Editing an antibody Fv against a thioredoxin family protein

The site on this target, a thioredoxin family protein from an Acholeplasmataceae bacterium, posed a problem of mixed chemistry. Exposed leucines and aromatic rings lay among acidic side chains, a lysine and stretches of open loop backbone. A binder had to cover the greasy parts without leaving buried polar groups unpartnered.

Target sequence: MVNMITYLNSLNYNKEVTLNKKRVILLFTASWCLACDEILPKYEQWAKRYSNKLEFKIVDMHKNKRIVKKYDVASSLTFLIIENKTVINRFAGMQTDETFDYFINRK

Starting Fv: VH: QVKLVQSGAEVKKPGASVKVSCKASGYDSIYYEIAWVRQAPGQGLEWIGEIEVVNGNTNYAQKFQGRATMTADTSTSTVYMELSSLRSEDTAVYYCARSRINLYRYNVWGQGTTVTVSS VL: DIQMTQSPSSLSASVGDRVTITCQASQDIEGELNWYQQKPGKAPKLLIYYANKLKSGVPSRFSGSGSGTDYTFTISSLQPEDIATYYCQQAEEPPYTFGGGTKVEIK

Here is the predicted structure of the unmutated complex.
């Protein structure tokens, strides 16, 4: 299997997000997240399907409190779409293939 | 469902090495960690170390640093743990256990591999 | 390394009794505490994660609580099938150490 998802930390955040010229999506996860066992396999599938449109990242909320504070993320299962250092879309909760496709293609 | 299937029991002499395998059966993902946990007869659980399958990064408890080596073969969905310079106190059941990265909980365990070290 | 002190090391109780097991961490683990059940000759089985989250399919008589350094596992009404050894595990930082275990028997 080819790795299509980057797990963010303080060492790679600047390279992978701030300085990244491509559109990125961040998914915020946590050990207390009840639905993460269900959504993460879908996120892996979406990373493969949409690899030419977005770069897929995951943020562990517990280990990355600075990133959480930077984007004012209140809960796990928050998705941020970032382009040119700007959050261009934000959505949360369980997603279907259809709702996810809608949100990533939203202008 | 994913199951972890471990290699069979081993009998070794002091000073030898043992290599235990842990194969994920069924569909799988690279976005998980495999930990190794051992249990000596009548004793509790002891964390040995872990490997992140996606990148091969390892982390070992200090007690096992230099003696334990963990590797992953993603083409066969198999993780290996090798323990060298065996002593009688290494006699234990060795378990592999799996967590999805960043969730920090072992949802799935292998059946265990008994390693006996005797002269 | 974070040390986990689990007590008692064993207990004996009657069917229907409330059973309580405690774990104390040598430093704040911020709720990153799991509970496992192990029956003789079997691998451990996850019951509770993140101090108080019940894994799907685990009977509701099992519960967990606590924060900081002090955590508690409770069986509200002991059943014959609950004969096992129970282990806590901190998941805050590696090595992800286990408590010494508590052997639960029926009187």
């Amino acid at each position: 299997m080819v790795n299509m998802i980057t797990y963010l930390n303080s060492l790679n955040y600047n390279k992978e997000v701030t300085l990244n010229k491509k559109r990125v999506i961040l998914l915020f996860t946590a050990s207390w997240c009840l639905a993460c066992d269900e959504i993460l396999p879908k996120y892996e599938q979406w990373a493969k399907r949409y690899s030419n449109k977005l770069e897929f990242k995951i943020v562990d909320m517990h280990k990355n409190k600075r990133i959480v504070k930077k984007y004012d993320v209140a809960s796990s299962l928050t998705f941020l779409i970032i382009e040119n250092k700007t959050v261009i879309n934000r959505f949360a909760g369980m997603q279907t293939d259809e709702t996810f496709d809608y949100f990533i293609n939203r202008k | 469902q994913v199951k972890l299937v471990q290699s069979g029991a081993e009998v070794k002499k002091p000073g030898a090495s043992v290599k235990v395998s842990c194969k994920a059966s069924g569909y799988d993902s690279i976005y998980y960690e495999i930990a190794w946990v051992r249990q000596a007869p009548g004793q509790g659980l002891e964390w040995i170390g872990e490997i992140e399958v996606v990148n091969g990064n390892t982390n070992y408890a200090q007690k096992f640093q230099g003696r334990a080596t963990m590797t992953a073969d993603t083409s066969t969905s198999t993780v290996y743990m090798e323990l060298s310079s065996l002593r009688s106190e290494d006699t234990a059941v060795y378990y592999c256990a799996r967590s999805r990265i960043n969730l920090y909980r072992y949802n799935v365990w292998g059946q265990g591999t008994t390693v006996t070290v005797s002269s | 390394d974070i040390q986990m002190t689990q007590s008692p090391s064993s207990l004996s109780a009657s069917v229907g009794d409330r059973v309580t097991i405690t774990c104390q961490a040598s430093q704040d683990i911020e709720g990153e505490l799991n509970w496992y059940q192990q029956k003789p000759g079997k691998a451990p089985k996850l019951l509770i994660y993140y101090a108080n989250k019940l894994k799907s399919g685990v009977p509701s008589r099992f519960s967990g609580s606590g924060s900081g350094t002090d955590y508690t596992f409770t069986i509200s009404s002991l059943q014959p099938e609950d004969i096992a050894t129970y282990y806590c595990q901190q998941a805050e930082e590696p090595p992800y150490t286990f408590g010494g275990g508590t052997k639960v028997e029926i009187k």

All structures and changes in binding described here were predicted, and none was measured. Residues are numbered sequentially along each chain, not by an antibody scheme. Binder residues are marked heavy or light, and each round edited the template, meaning the best design so far.

Round 1. Benchmarked against the template, the heavy Arg100Val variant ranked lower for predicted binding. In CDR-H3, the arginine had lain across the target's helical Leu40 and Pro41 and formed a salt bridge with its Glu44. Valine reached only Leu40, and in this setting the smaller hydrophobic side chain apparently did not repay those losses.

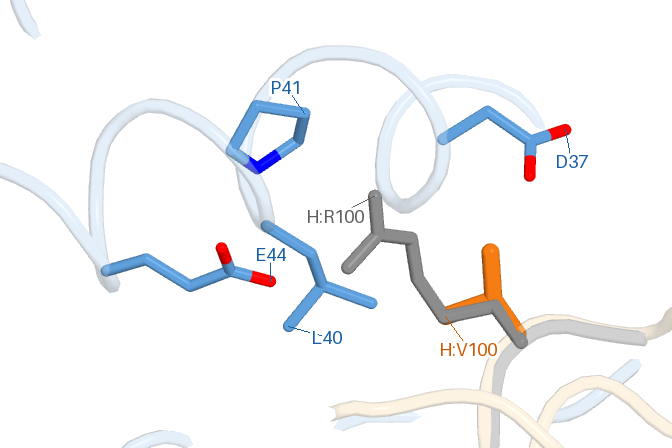
Heavy Arg100Val near target Asp37, Leu40, Pro41 and Glu44, with the old side chain gray, the new one orange and target residues blue. These views use one predicted model apiece and draw its polar contacts as dashes; the discussion ignores those that don't recur across predictions.

Round 2. After heavy Arg100Val and Asn102Asp, the binder was expected to bind more loosely. Heavy Asp102 gained a salt bridge with the target's Lys63, but it also brought negative charge close to the target's Asp60, which lost its hydrogen bond from heavy Tyr104. With the arginine's salt bridge gone too, the new pairing did not rescue the valine variant.

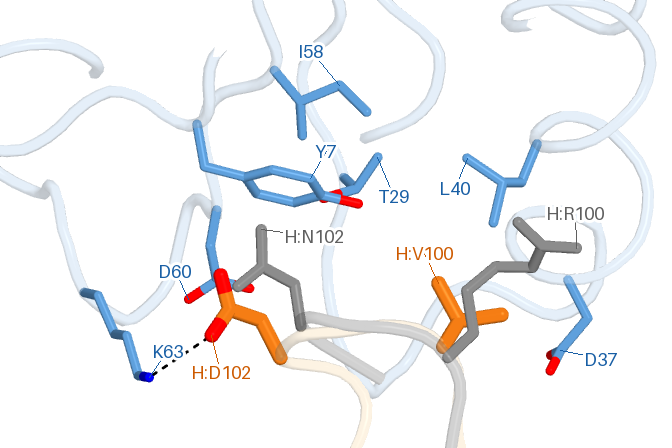
Heavy Arg100Val and Asn102Asp with target Asp37, Leu40, Asp60 and Lys63.

Round 3. Following heavy Ser29Lys and Tyr104Glu, the modelled complex was far less stable, and no reliable binding arrangement emerged. Heavy Ser29, in CDR-H1, had hydrogen-bonded to the target's Glu44, while heavy Tyr104 had bonded to its Asp60 and rested against its Lys63. The lysine may have been too long, or the glutamate repelled by Asp60, but the two effects could not be separated.

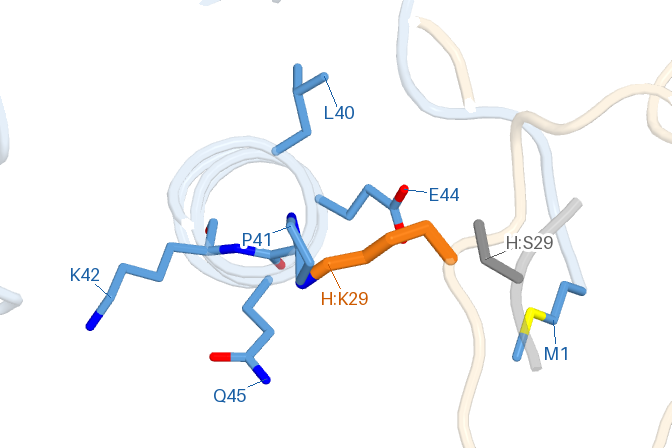
Heavy Ser29Lys laid onto the template's pose, near target Met1, Pro41 and Glu44.

Round 4. Binding was evaluated for heavy Tyr31Ser with light Tyr49Lys, a pair predicted to hurt it severely. The model could not place this variant with confidence. Heavy Tyr31 had hydrogen-bonded to the target's Asn3 and Met4 backbone and packed against its Ile5, Tyr7 and Glu44, whereas light Tyr49, in the framework, only grazed the target. Losing the heavy-chain ring seemed the likelier cause, though this round did not isolate it.

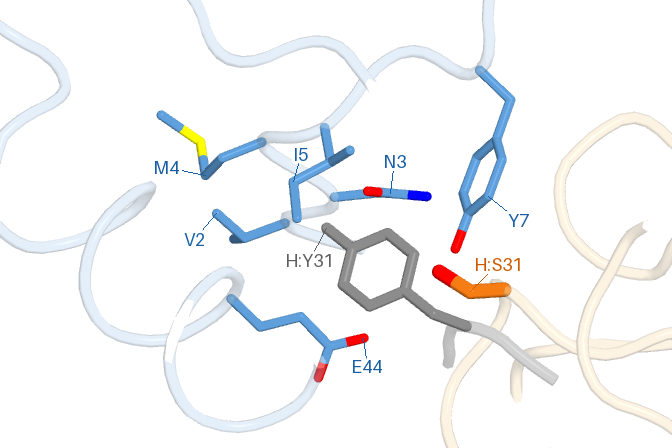
Heavy Tyr31Ser beside target Asn3, Met4, Ile5, Tyr7 and Glu44.

Round 5. The binder carrying light Glu32Thr underperformed the template in computed binding. This CDR-L1 glutamate had accepted a hydrogen bond from the target's Ser31 and leaned on its His62. Threonine kept the histidine contact but lost the bond, probably because it was too short to reach.

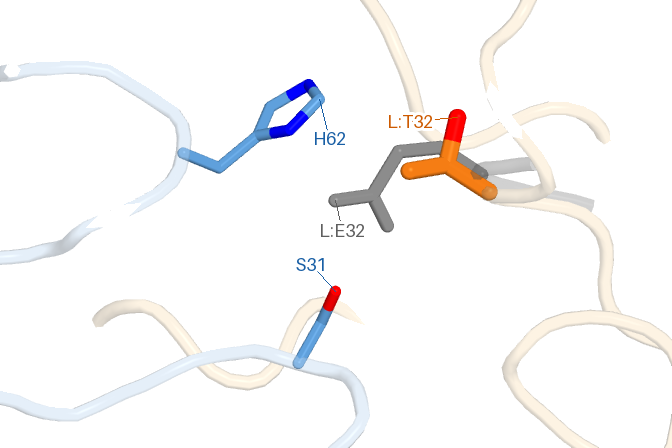
Light Glu32Thr with target Ser31 and His62.

Round 6. Set against the template, the variant with heavy Arg100Val and Leu103Gly ranked lower in predicted binding. Heavy Leu103 had packed against the target's Cys36 and Leu40, while glycine merely brushed its Ser31. That plausibly left a hydrophobic patch uncovered, but the valine had already ranked lower alone, so the glycine's own cost remained uncertain.

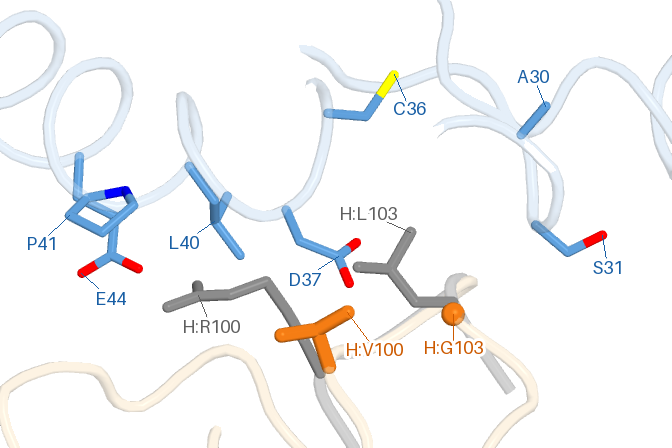
Heavy Arg100Val and Leu103Gly with target Ser31, Cys36, Leu40 and Glu44.

Round 7. After heavy Ser29Phe, the binder was expected to bind far more loosely, and its position on the target became uncertain. Phenylalanine could not replace the serine's hydrogen bond to the target's Glu44, and it added a bulky ring beside that acid. Together with round 3, this suggested a position suited to a small polar side chain.

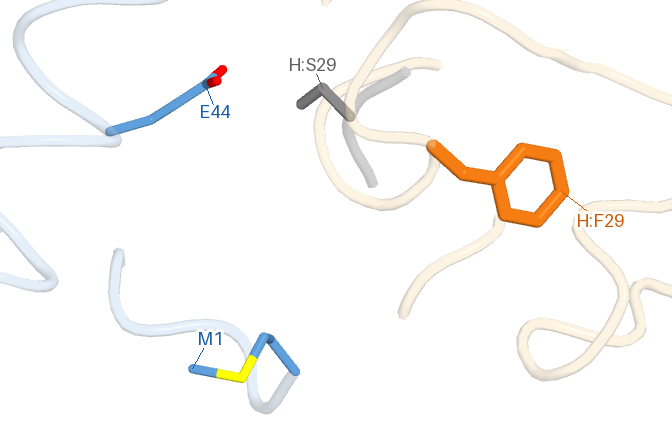
Heavy Ser29Phe near target Met1 and Glu44.

Round 8. Following heavy Asn102Asp and Tyr104Lys, the complex was predicted to be more stable. Heavy Asp102 again paired with the target's Lys63 while sitting near its Asp60. Heavy Lys104 gave up the tyrosine's contacts and only skimmed the target's Ser31 and His62, and heavy Tyr27 gained a hydrogen bond to its Glu44. The added positive charge may have eased the repulsion between the two aspartates, although no direct contact showed this. Both edits entered the template.

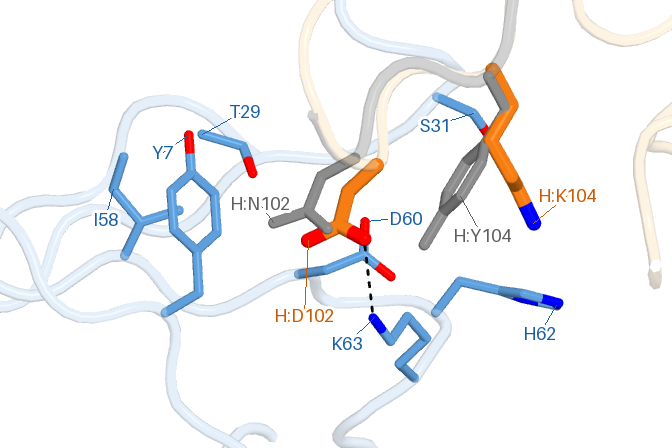
Heavy Asn102Asp and Tyr104Lys with target Ser31, Asp60, His62 and Lys63.

Round 9. Binding was assessed for heavy Ile101Val with Arg105Ile, which hurt it greatly in the model and left no dependable pose. Heavy Ile101 had packed on the target's Tyr7. Heavy Arg105 had donated hydrogen bonds to the backbone of the target's Ser31 and Cys33 and formed a salt bridge with its Asp37. Isoleucine could do neither, which made that the more suspect of the two edits.

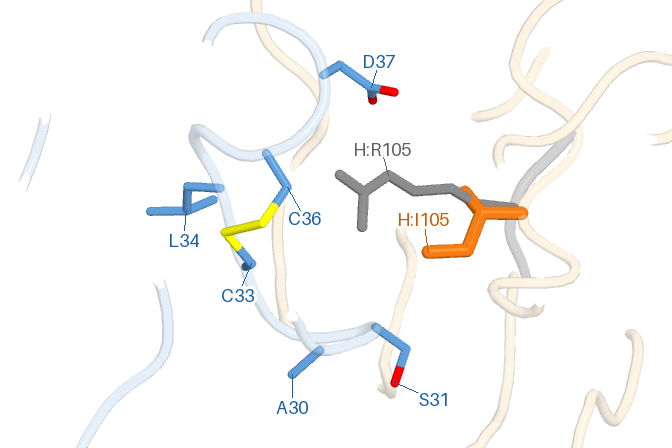
Heavy Arg105Ile laid onto the template's pose, near target Ser31, Cys33 and Asp37.

Round 10. With heavy Asp102Lys, the binder fell short of the template in predicted binding. The lysine packed on the target's Tyr7 and Asp60 but gave up the salt bridge to its Lys63, which paired with light Glu92 instead. Reversing the charge removed the conflict with Asp60, yet may have created another with Lys63.

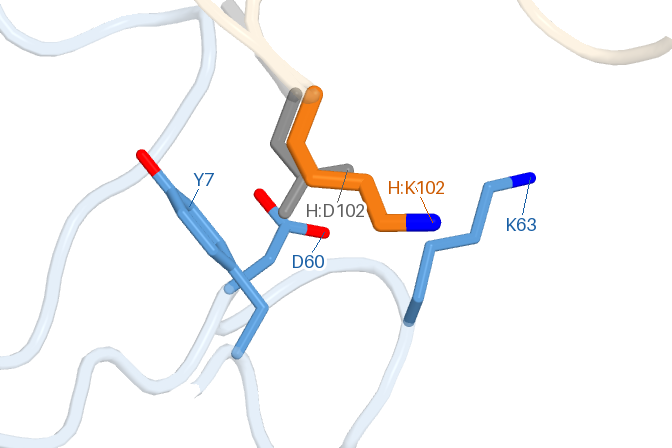
Heavy Asp102Lys with target Tyr7, Asp60 and Lys63.

Round 11. Compared with the current template, the heavy Arg100Val variant ranked higher for predicted binding. The salt bridge to the target's Glu44 was lost as before, but valine packed on its Asp37 and Leu40. Heavy Tyr31 and Tyr32 also closed onto Leu40, and heavy Tyr27 onto Pro41. The arginine may have become dispensable because it no longer covered Pro41 and heavy Tyr27 already bonded to Glu44. This design differed from that of round 2 only by heavy Lys104, showing how much an edit's value could depend on its neighbors. The valine was carried forward.

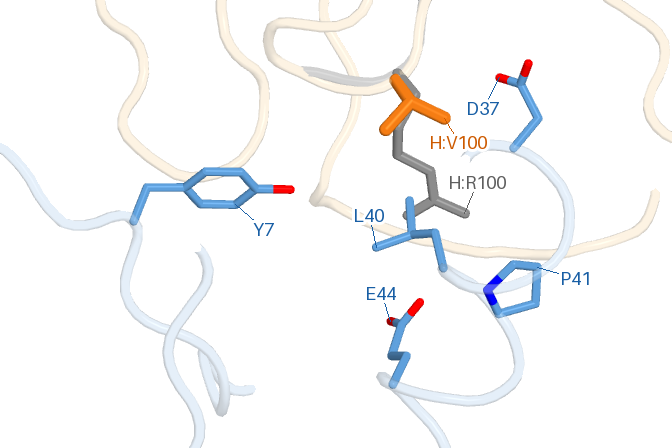
Heavy Arg100Val with target Asp37, Leu40, Pro41 and Glu44.

Round 12. After heavy Tyr31Glu, the binder was expected to bind much more weakly, with no trustworthy placement. The tyrosine had hydrogen-bonded to the target's Asn3 and the backbone of Met4 and Ile5, while packing on Ile5, Tyr7, Leu40 and Glu44. Glutamate, like the serine of round 4, lacked the ring that presumably held these contacts together, and it would also have put an acid near Glu44.

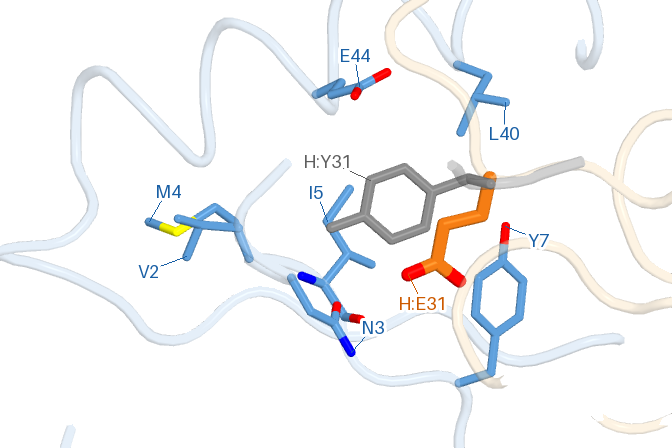
Heavy Tyr31Glu laid onto the template's pose, among target Asn3, Met4, Ile5, Tyr7, Leu40 and Glu44.

Round 13. Following heavy Asp28Arg and Asp102Asn, the modelled complex was about equally stable. Heavy Arg28 touched the target's Met1 as the aspartate had. Heavy Asn102 traded the salt bridge with the target's Lys63 for a hydrogen bond and removed the like charge beside its Asp60. These effects may have cancelled, and neither edit was kept.

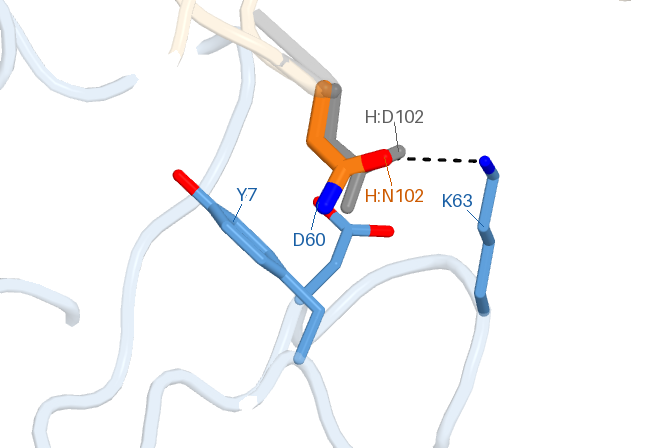
Heavy Asp102Asn with target Tyr7, Asp60 and Lys63.

Round 14. Binding was computed for heavy Arg105Leu, which harmed it drastically and gave no settled pose. Leucine could offer neither hydrogen bonds to the backbone of the target's Ser31 and Cys33 nor a charge for its Asp37. This single edit showed that losing the arginine could have sufficed to explain round 9.

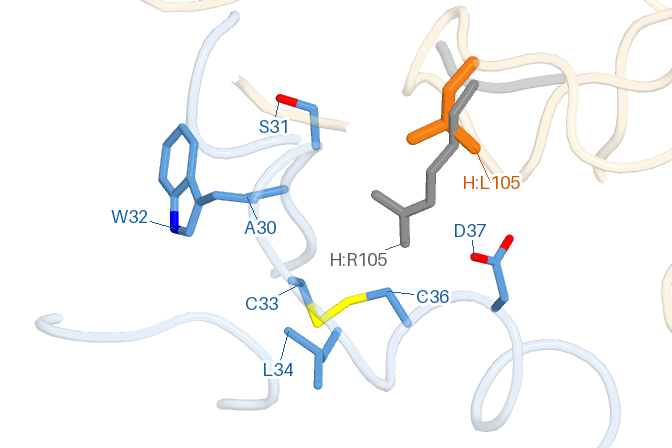
Heavy Arg105Leu laid onto the template's pose, near target Ser31, Cys33 and Asp37.

Round 15. Carrying heavy Glu33Ala and light Tyr49Phe, the binder outperformed the template in predicted binding. Heavy position 33, in CDR-H1, made no lasting target contact with either side chain, and light Phe49 packed on the target's Leu34 as the tyrosine had. The contacts did not explain the gain, though shedding an acid and a hydroxyl may have made the surface easier to desolvate. Both edits were retained.

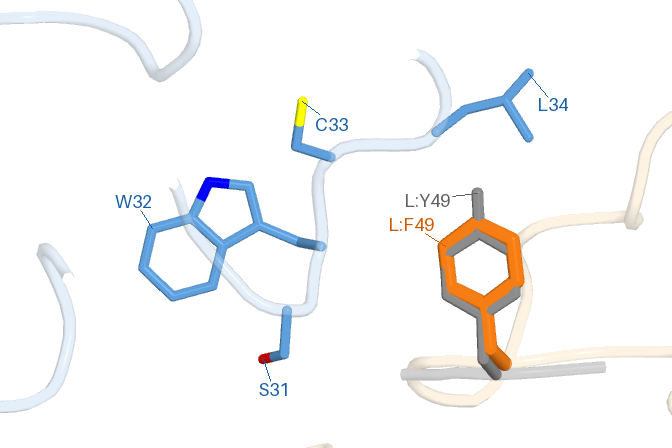
Light Tyr49Phe with target Ser31, Trp32, Cys33 and Leu34.

Round 16. Benchmarked against the template, the variant with heavy Asp28Ile and light Tyr50Thr ranked lower for predicted binding. Heavy Ile28 still met the target's Met1, and light Thr50, in CDR-L2, still touched its Ser31 and Trp32. Threonine probably covered the tryptophan less well than an aromatic ring, but the contacts did not single out either edit.

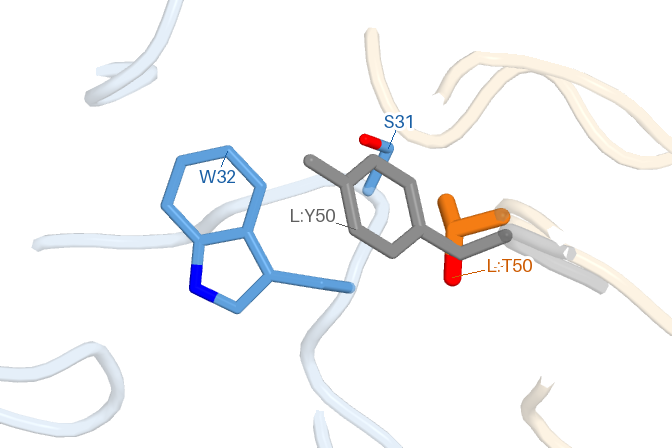
Light Tyr50Thr with target Ser31 and Trp32.

The best design overall came from round 15. It combined heavy Glu33Ala, Arg100Val, Asn102Asp and Tyr104Lys with light Tyr49Phe, had a confidently modelled interface, and ranked far above the start for predicted binding.

Final Fv: VH: QVKLVQSGAEVKKPGASVKVSCKASGYDSIYYAIAWVRQAPGQGLEWIGEIEVVNGNTNYAQKFQGRATMTADTSTSTVYMELSSLRSEDTAVYYCARSVIDLKRYNVWGQGTTVTVSS VL: DIQMTQSPSSLSASVGDRVTITCQASQDIEGELNWYQQKPGKAPKLLIFYANKLKSGVPSRFSGSGSGTDYTFTISSLQPEDIATYYCQQAEEPPYTFGGGTKVEIK

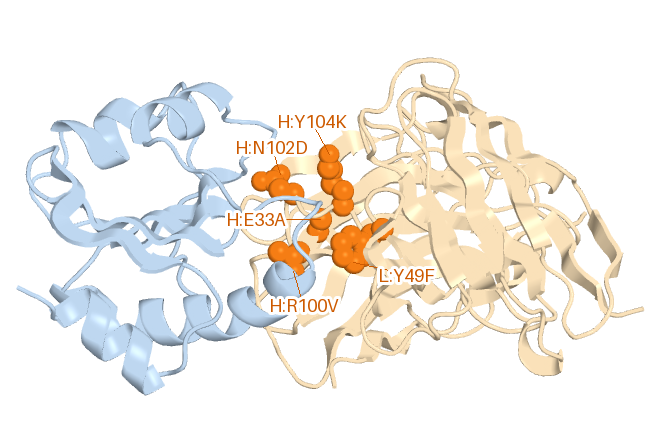
The final complex, with the target pale blue, the binder pale orange and side chains that differ from the start as orange spheres.

For this target, the predictions favored three anchors. These were a tyrosine at heavy 31 against the target's N-terminal loop, an arginine at heavy 105 for its Asp37 and nearby backbone, and a small hydrogen-bonding serine at heavy 29 beside its Glu44. They also favored keeping light Glu32 within reach of the target's Ser31 and, less certainly, heavy Leu103 against its Cys36 and aromatic rings at light 49 and 50 against its Leu34 and Trp32.

Within CDR-H3, the models preferred a partner for the target's Lys63 at heavy 102, either aspartate or perhaps asparagine, together with lysine at heavy 104. Valine at heavy 100 was favored only once the round 8 edits were in place. They disfavored bulk at heavy 29, loss of the ring at heavy 31, lysine at heavy 102 and aliphatic replacements at heavy 105.